The target is a DUF4240 domain-containing protein from Rhodobacterales.

Target sequence: MEPLADDKFWKSIGLIEGTGWSDAKTDLAPLVYFLSKQTDNTIFSFEEALSRKVHALDTRKHYRRMCGFFPGQADTFLYKRLAVVAQGERVFEAILTSPKRYMRWPTDWLEQLLYTAREAYELKHGTEMPFSATVSVESFENESGWRS

Starting binder sequence: NEEKEEIRENAKLYALFLKEEVEEAEESENPKEDAINFLAEFLAGIGSAKFDEEALEIIVAIAFLAFIYKLTGDEEIKELIEEKLKKLEELVN

Computed backbone of the complex, before any changes:
């Protein structure tokens, strides 16, 4: 599956509302609704693009900045990577290229972003999304990012 | 068993983190702030991880030496860190 083109992906991310102090489902509702009105191929290509960006942040240097010296923070690391993607293209690219630019903030996790394509598909069709991205979002699975 | 593997993996992770801290010290734009933040984060996290006693002693020694290296740039400190990192890597590998 080809990932959604970057300009379209980041425009979709721009639909996320709120500052992270509100309920995550409320913040993500405009994105979920927008995706539910797109073609199935667009929903799948959004999931692919999201998964690839989250996977790209799965490196030891990013972990060190997001989780400090606390080992085994697999879920925390995933949710913080998703929160970085949710901040948009400028923030994502800055942190991707320079992990030291990551700074913690009170609501620096966004687990629910992970499910938005799935939720949009289910809203559109009433059935489970029959698609899985080609790369893993799970922590510690980006081999090149963890090689010494 | 799972606990033994966790202990070994914690030590490996800390060895890599500490090695990277030393490498980053040479390019630090704000050495004092970086040193203080490093030590604070190290102390916050180390209490939550399990280690063999010997590995832990080496890890703590490296962390304080890395703190001094970040502040001073002393190449003798760096050499001592590298010696201890080698010993730690042999212990956990």
């Amino acid at each position: 599956m080809e990932p959604l083109a970057d300009d379209k992906f980041w425009k979709s991310i721009g639909l996320i509302e709120g500052t992270g102090w509100s309920d995550a489902k409320t913040d993500l509702a405009p994105l979920v609704y927008f995706l539910s009105k797109q073609t199935d191929n667009t929903i799948f290509s959004f999931e692919e693009a999201l998964s690839r960006k989250v996977h790209a942040l799965d490196t030891r240097k990013h972990y060190r900045r997001m989780c400090g010296f606390f080992p085994g923070q697999a879920d925390t690391f995933l949710y913080k990577r998703l929160a970085v993607v949710a901040q948009g293209e400028r923030v994502f690219e800055a942190i991707l290229t320079s992990p030291k630019r990551y700074m913690r903030w009170p609501t620096d996790w966004l687990e629910q972003l992970l499910y938005t394509a799935r939720e949009a598909y289910e809203l559109k069709h009433g059935t489970e999304m029959p698609f899985s991205a080609t790369v893993s979002v799970e922590s510690f699975e980006n081999e090149s990012g963890w090689r010494s | 068993n799972e606990e033994k593997e966790e202990i070994r993996e914690n030590a490996k992770l800390y060895a890599l983190f500490l090695k990277e801290e030393v490498e980053e010290a040479e390019e630090s734009e704000n050495p004092k702030e970086d040193a203080i933040n490093f030590l604070a984060e190290f102390l916050a996290g180390i209490g939550s991880a399990k280690f063999d006693e010997e590995a832990l002693e080496i890890i703590v020694a490296i962390a304080f030496l890395a703190f001094i290296y970040k502040l001073t740039g002393d190449e003798e400190i760096k050499e001592l860190i590298e010696e201890k990192l080698k010993k730690l890597e042999e212990l956990v590998n």

All structures and binding effects described here are predicted by computation, and none is an experimental result.

The first candidate, F42→Q + S48→F, ranks far lower than the starting binder. Both positions lie in binder helix 2, where F42 rests against target F69 and S48 against target F70. The mutant has no reliable predicted placement, so its contacts cannot be read. Replacing an aromatic partner of F69 with a polar amide is a plausible cost, but the two mutations are not separated.

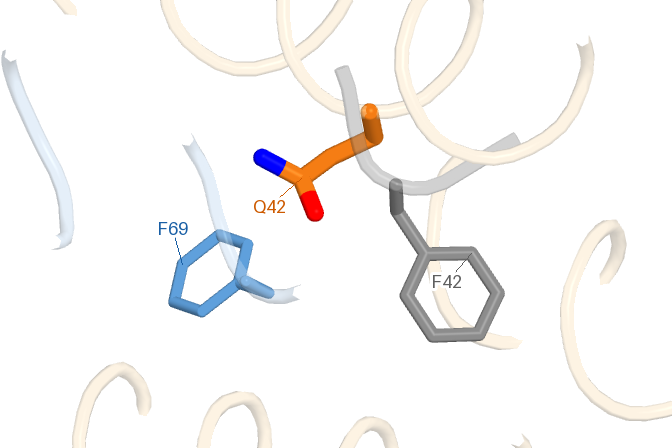
F42→Q beside target F69, with the old side chain in gray, the new one in orange and target residues in blue. These views use one predicted model apiece and draw its polar contacts as dashes; a bond that most other predictions lack is treated as absent in the text.

L13→M + E20→Q + E24→Y + S48→L is strongly disfavored by the calculation. In the parent sequence, L13 contacts target P71, while E20 and E24, also in helix 1, form salt bridges with target R60 and R65. Again the binder cannot be placed with confidence. Removing acids that face basic residues may contribute, although any of the four mutations could be responsible.

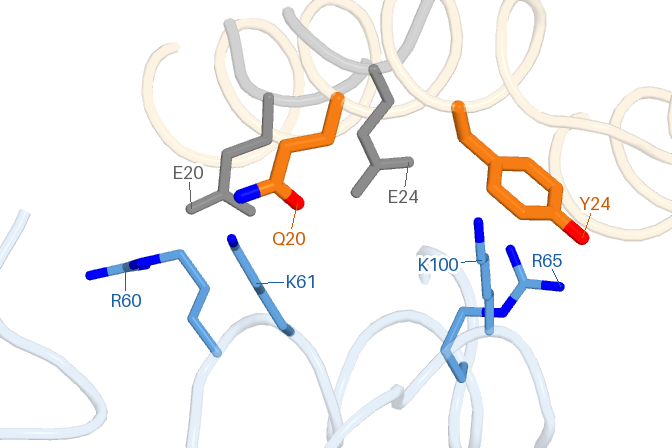
E24→Y and E20→Q with target R60, K61, R65 and K100.

For A11→G, the predicted effect is negative. Neither residue makes a lasting contact with the target, so the interface offers no direct explanation. Glycine's flexibility may make helix 1 less stable here.

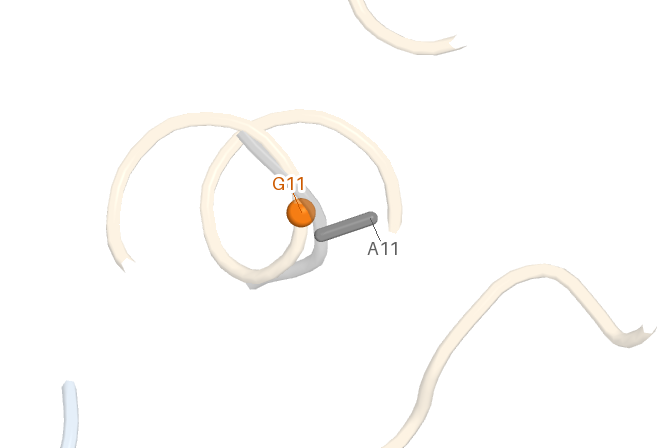
A11→G, with no target residue near enough to draw.

L43→N ranks higher and becomes part of the parent sequence. This helix 2 position has no consistent contact with the target as either leucine or asparagine, so the contacts leave the gain unexplained.

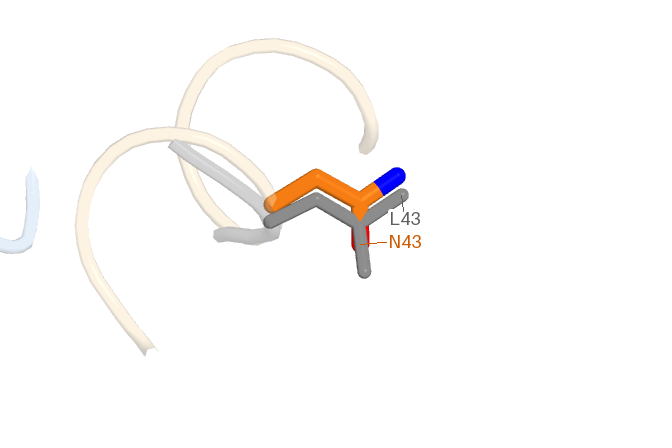
L43→N, with no target residue within drawing range.

The calculation favors E20→D + E41→D, and both mutations are carried forward. Each keeps the negative charge while shortening the side chain by one carbon. E20 pairs with target R60, whereas D20 pairs with K61 as well. In helix 2, D41 retains the salt bridges to target R64 and R104 and the contact with F69, and now also lies snugly against R64. The shorter acids seem to fit this basic surface better, though their separate contributions are unknown.

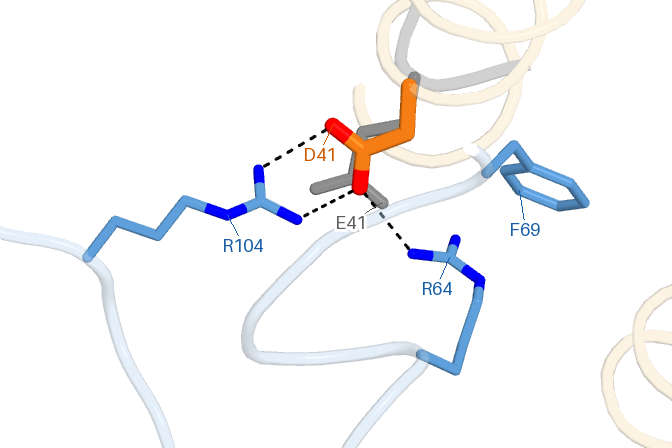
E41→D with target R64, F69 and R104.

L16→G + F17→L + N37→E + A40→T ranks better, and all four mutations enter the parent sequence. In helix 1, L16 lies against target R60 and S148; G16 instead makes a backbone hydrogen bond to R60. L17 keeps the phenylalanine's contacts with target R60, R64 and F69 but gives up Y63, which binder L13 now reaches. In helix 2, E37 gains a salt bridge to target R65, while position 40 remains out of contact.

Binder D20 also settles against K61, and D41 loses its bridge to R104. Smaller side chains may let helix 1 sit closer while the added acid complements the target's charge, but no single mutation can be credited.

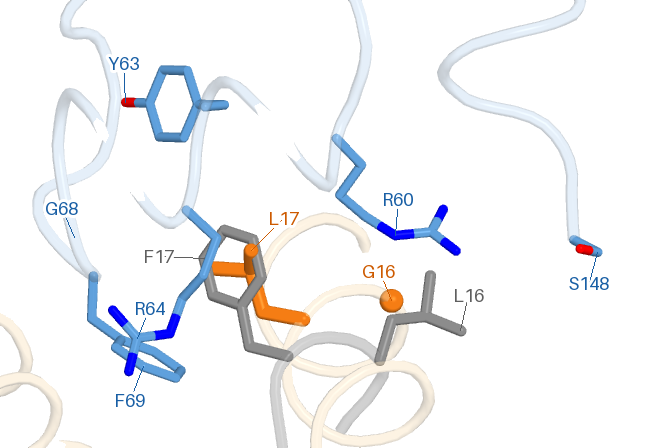
F17→L and L16→G with target R60, Y63, R64, G68, F69 and S148.

G45→A + I46→V + V60→L + E79→K leaves the ranking about the same and is not kept. The methyl group of A45 turns a glancing approach in helix 2 into real contact with target F69 and F70. Binder E21 also gains contact with F69, but S48 loses F70, so the changes may offset one another. The other mutated positions, in helices 2, 3 and 4, do not engage the target.

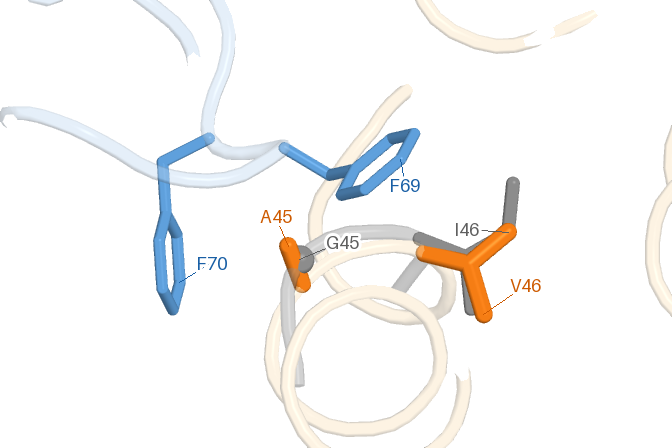
G45→A and I46→V with target F69 and F70.

With Y14→Q + D34→H, the candidate ranks far worse. Q14 in helix 1 preserves the tyrosine's hydrogen bond to the backbone of target F69 but loses the ring's packing against that residue. H34 in helix 2 loses the aspartate's salt bridge to target K100. Elsewhere, the bridge from binder E37 to R65 disappears, and binder K19 comes close to the like-charged R60. Either mutation could drive the decline, and retaining the hydrogen bond is evidently not enough to prevent it.

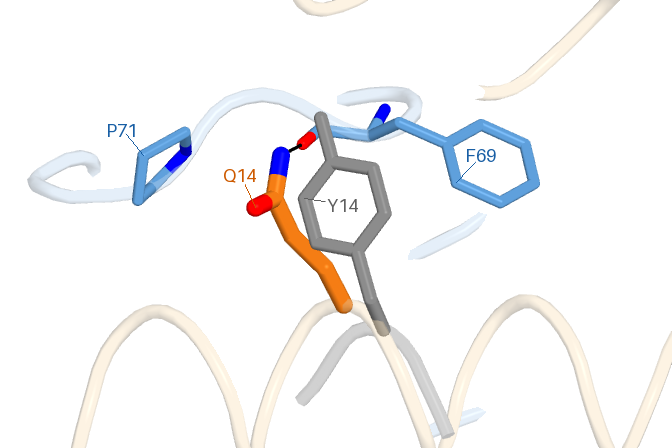
Y14→Q with target F69 and P71.

G16→L + L17→F + D20→E + D41→E, which restores the starting residues at these positions, ranks lower. L16 returns to side-chain contact with target R60 and S148 in place of the backbone hydrogen bond. F17 regains target Y63 as binder L13 loses it. E20 no longer pairs with K61, and E41 bridges to R104 rather than R64, which binder E37 picks up. Because N43, E37 and T40 are still present, the comparison supports the smaller side chains as a group.

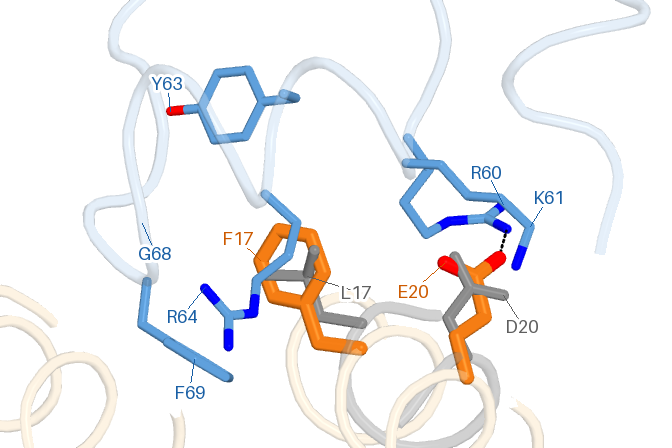
L17→F and D20→E with target R60, K61, Y63, R64, G68 and F69.

The predicted effect of L18→K + D20→I is strongly negative, and no dependable binding arrangement emerges. In the parent sequence, L18 only grazes target F69, while D20 pairs with R60 and K61. The mutations remove that acid and add a positive charge to a helix facing basic residues. Poorer charge complementarity is a likely reason, though the blame cannot be divided.

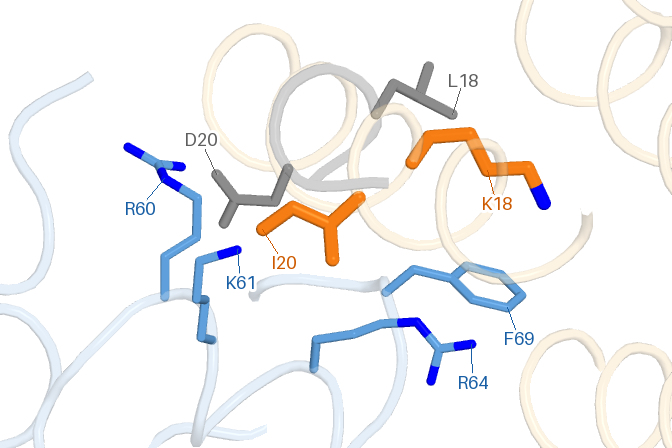
D20→I and L18→K with target R60, K61, R64 and F69.

V92→I makes no appreciable difference to the ranking, so the parent sequence stands. This conservative mutation lies near the end of helix 4, where neither side chain engages the target.

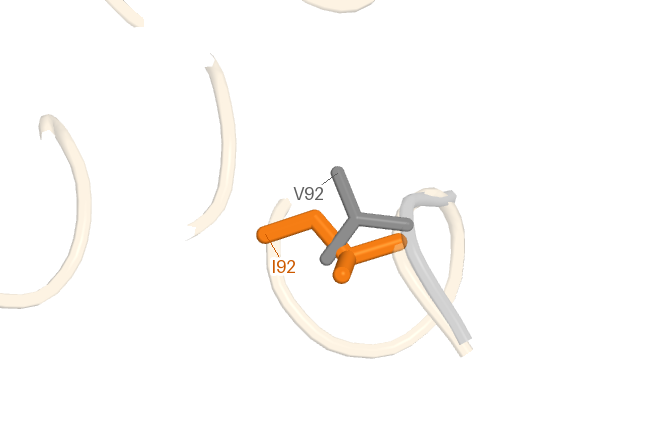
V92→I, with no target residue close enough to show.

L18→I + E37→L + F42→Y + S48→Y ranks about level with the parent sequence and is not adopted. I18 remains marginal to target F69, and L37 gives up the salt bridge to R65. Y42 preserves the aromatic contact with F69, while Y48 covers both F70 and P71. Binder D41 regains target R104, but N10 loses P71. Since a ring is tolerated at position 48 here, F42→Q becomes the likelier problem in the first candidate, although the surrounding sequence differs.

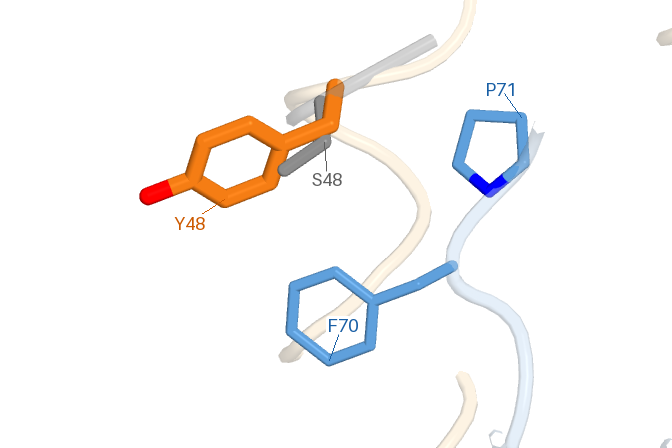
S48→Y with target F70 and P71.

The calculation strongly disfavors L13→F + Y14→P. F13 extends the leucine's contacts with target Y63 and P71 to F69, F70, F140 and W146. P14, however, touches F70 and loses both the tyrosine's packing and its hydrogen bond at F69. Proline also lacks the amide hydrogen that a helix needs, so it may distort helix 1. Among other shifts, binder D41 loses F69 and A44 loses F70. The broader reach of F13 does not rescue the pair, and its effect alone is unknown.

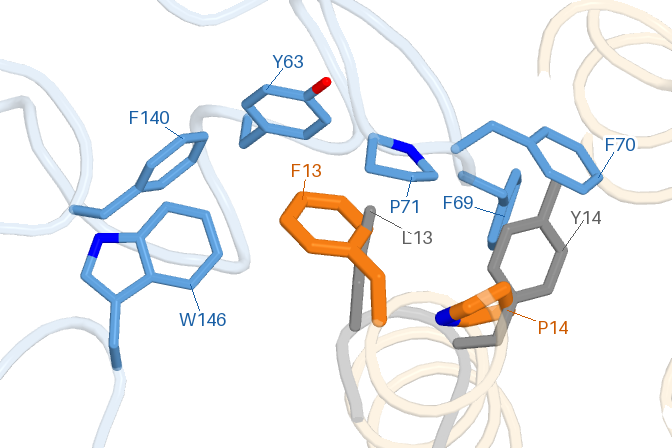
L13→F and Y14→P with target Y63, F69, F70, P71, F140 and W146.

For E24→L, the predicted effect is roughly neutral, and E24 stays. The leucine trades a salt bridge with target R65 for contact with K100. That bridge appears dispensable in this parent sequence, perhaps because binder E37 also pairs with R65.

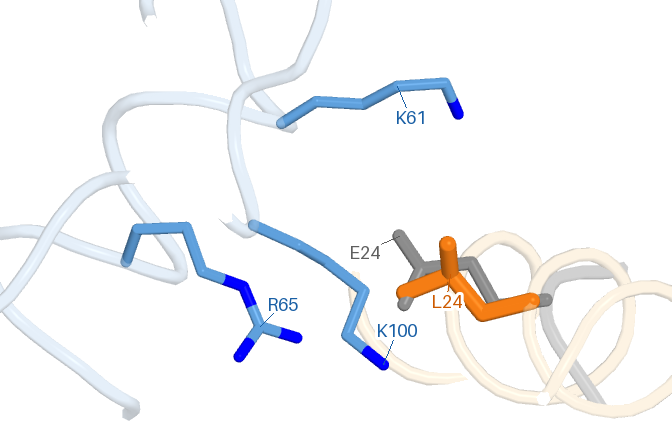
E24→L with target K61, R65 and K100.

E21→I ranks much the same as the parent sequence and is set aside. This helix 1 glutamate lies along target R64 and forms a salt bridge with it, whereas isoleucine only brushes R64 and F69. Binder E24 now bridges to R64, and L18 closes on F69, so neighbors may be compensating.

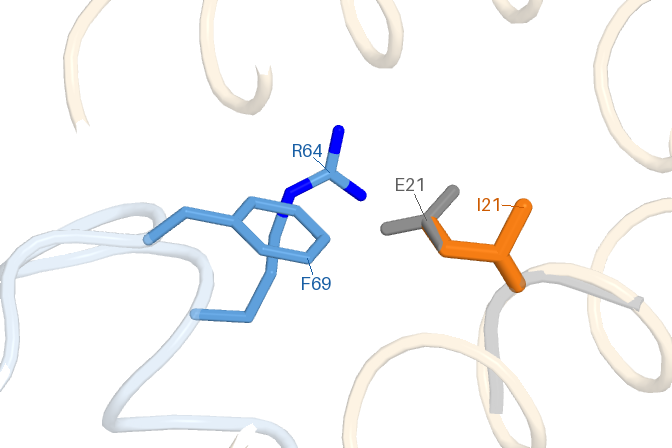
E21→I with target R64 and F69.

L17→R ranks far lower. The arginine still lies against target R60, R64 and F69, but brings its positive charge close to that of R64. Binder N10 and L13 both lose target P71, and L13 shifts from Y63 to W146. This single mutation suggests that position 17 needs a nonpolar side chain, which can cover the arginines' hydrocarbon stems without repelling their charged tips.

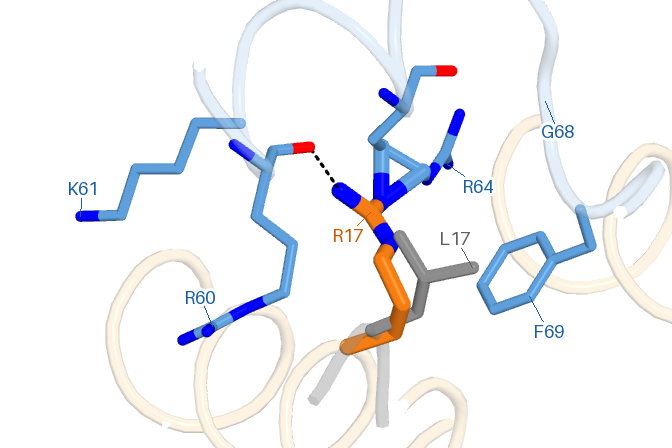
L17→R with target R60, K61, R64, G68 and F69.

The best design overall carries L16→G + F17→L + E20→D + N37→E + A40→T + E41→D + L43→N. It ranks far higher than the starting binder, and its interface is predicted with confidence.

Final binder sequence: NEEKEEIRENAKLYAGLLKDEVEEAEESENPKEDAIEFLTDFNAGIGSAKFDEEALEIIVAIAFLAFIYKLTGDEEIKELIEEKLKKLEELVN

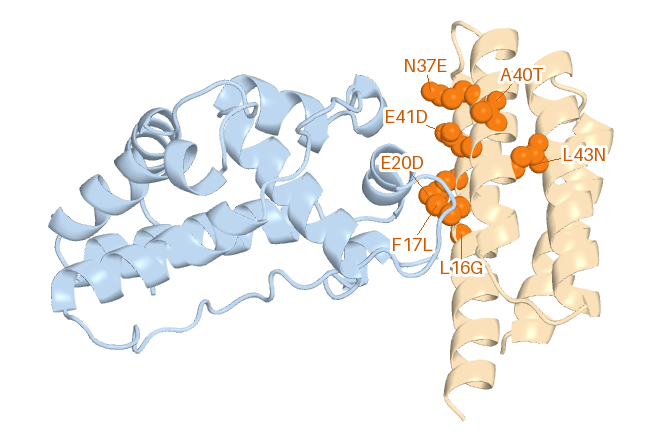
The whole final complex, with the target in pale blue, the binder in pale orange and side chains that differ from the start as orange spheres.

The predictions favor a binder whose first two helices cover the target's F69, F70 and P71 loop with largely nonpolar side chains. Binder Y14, F38 and F42 surround F69, with Y14 also hydrogen bonding to its backbone. A44 and S48 meet F70, and N10, L13 and A49 meet P71. Aromatic rings are worth keeping at positions 14 and 42, although the evidence comes from combined mutations.

Against target R60, K61, R64 and R65, the calculation prefers small residues and acids: G16, L17, D20 and D41 are favored as a set. Binder D34 pairs with target K100 and is prudent to retain. The acids at positions 21 and 24 can each be replaced with little predicted change, but losing both is untested.

The clearest things to avoid are a positive charge at binder position 17 and glycine at position 11. Candidates that remove the acid at position 20, or put glutamine or proline at position 14, also rank poorly, always alongside other mutations. Extra nonpolar contact does not by itself ensure stronger predicted binding.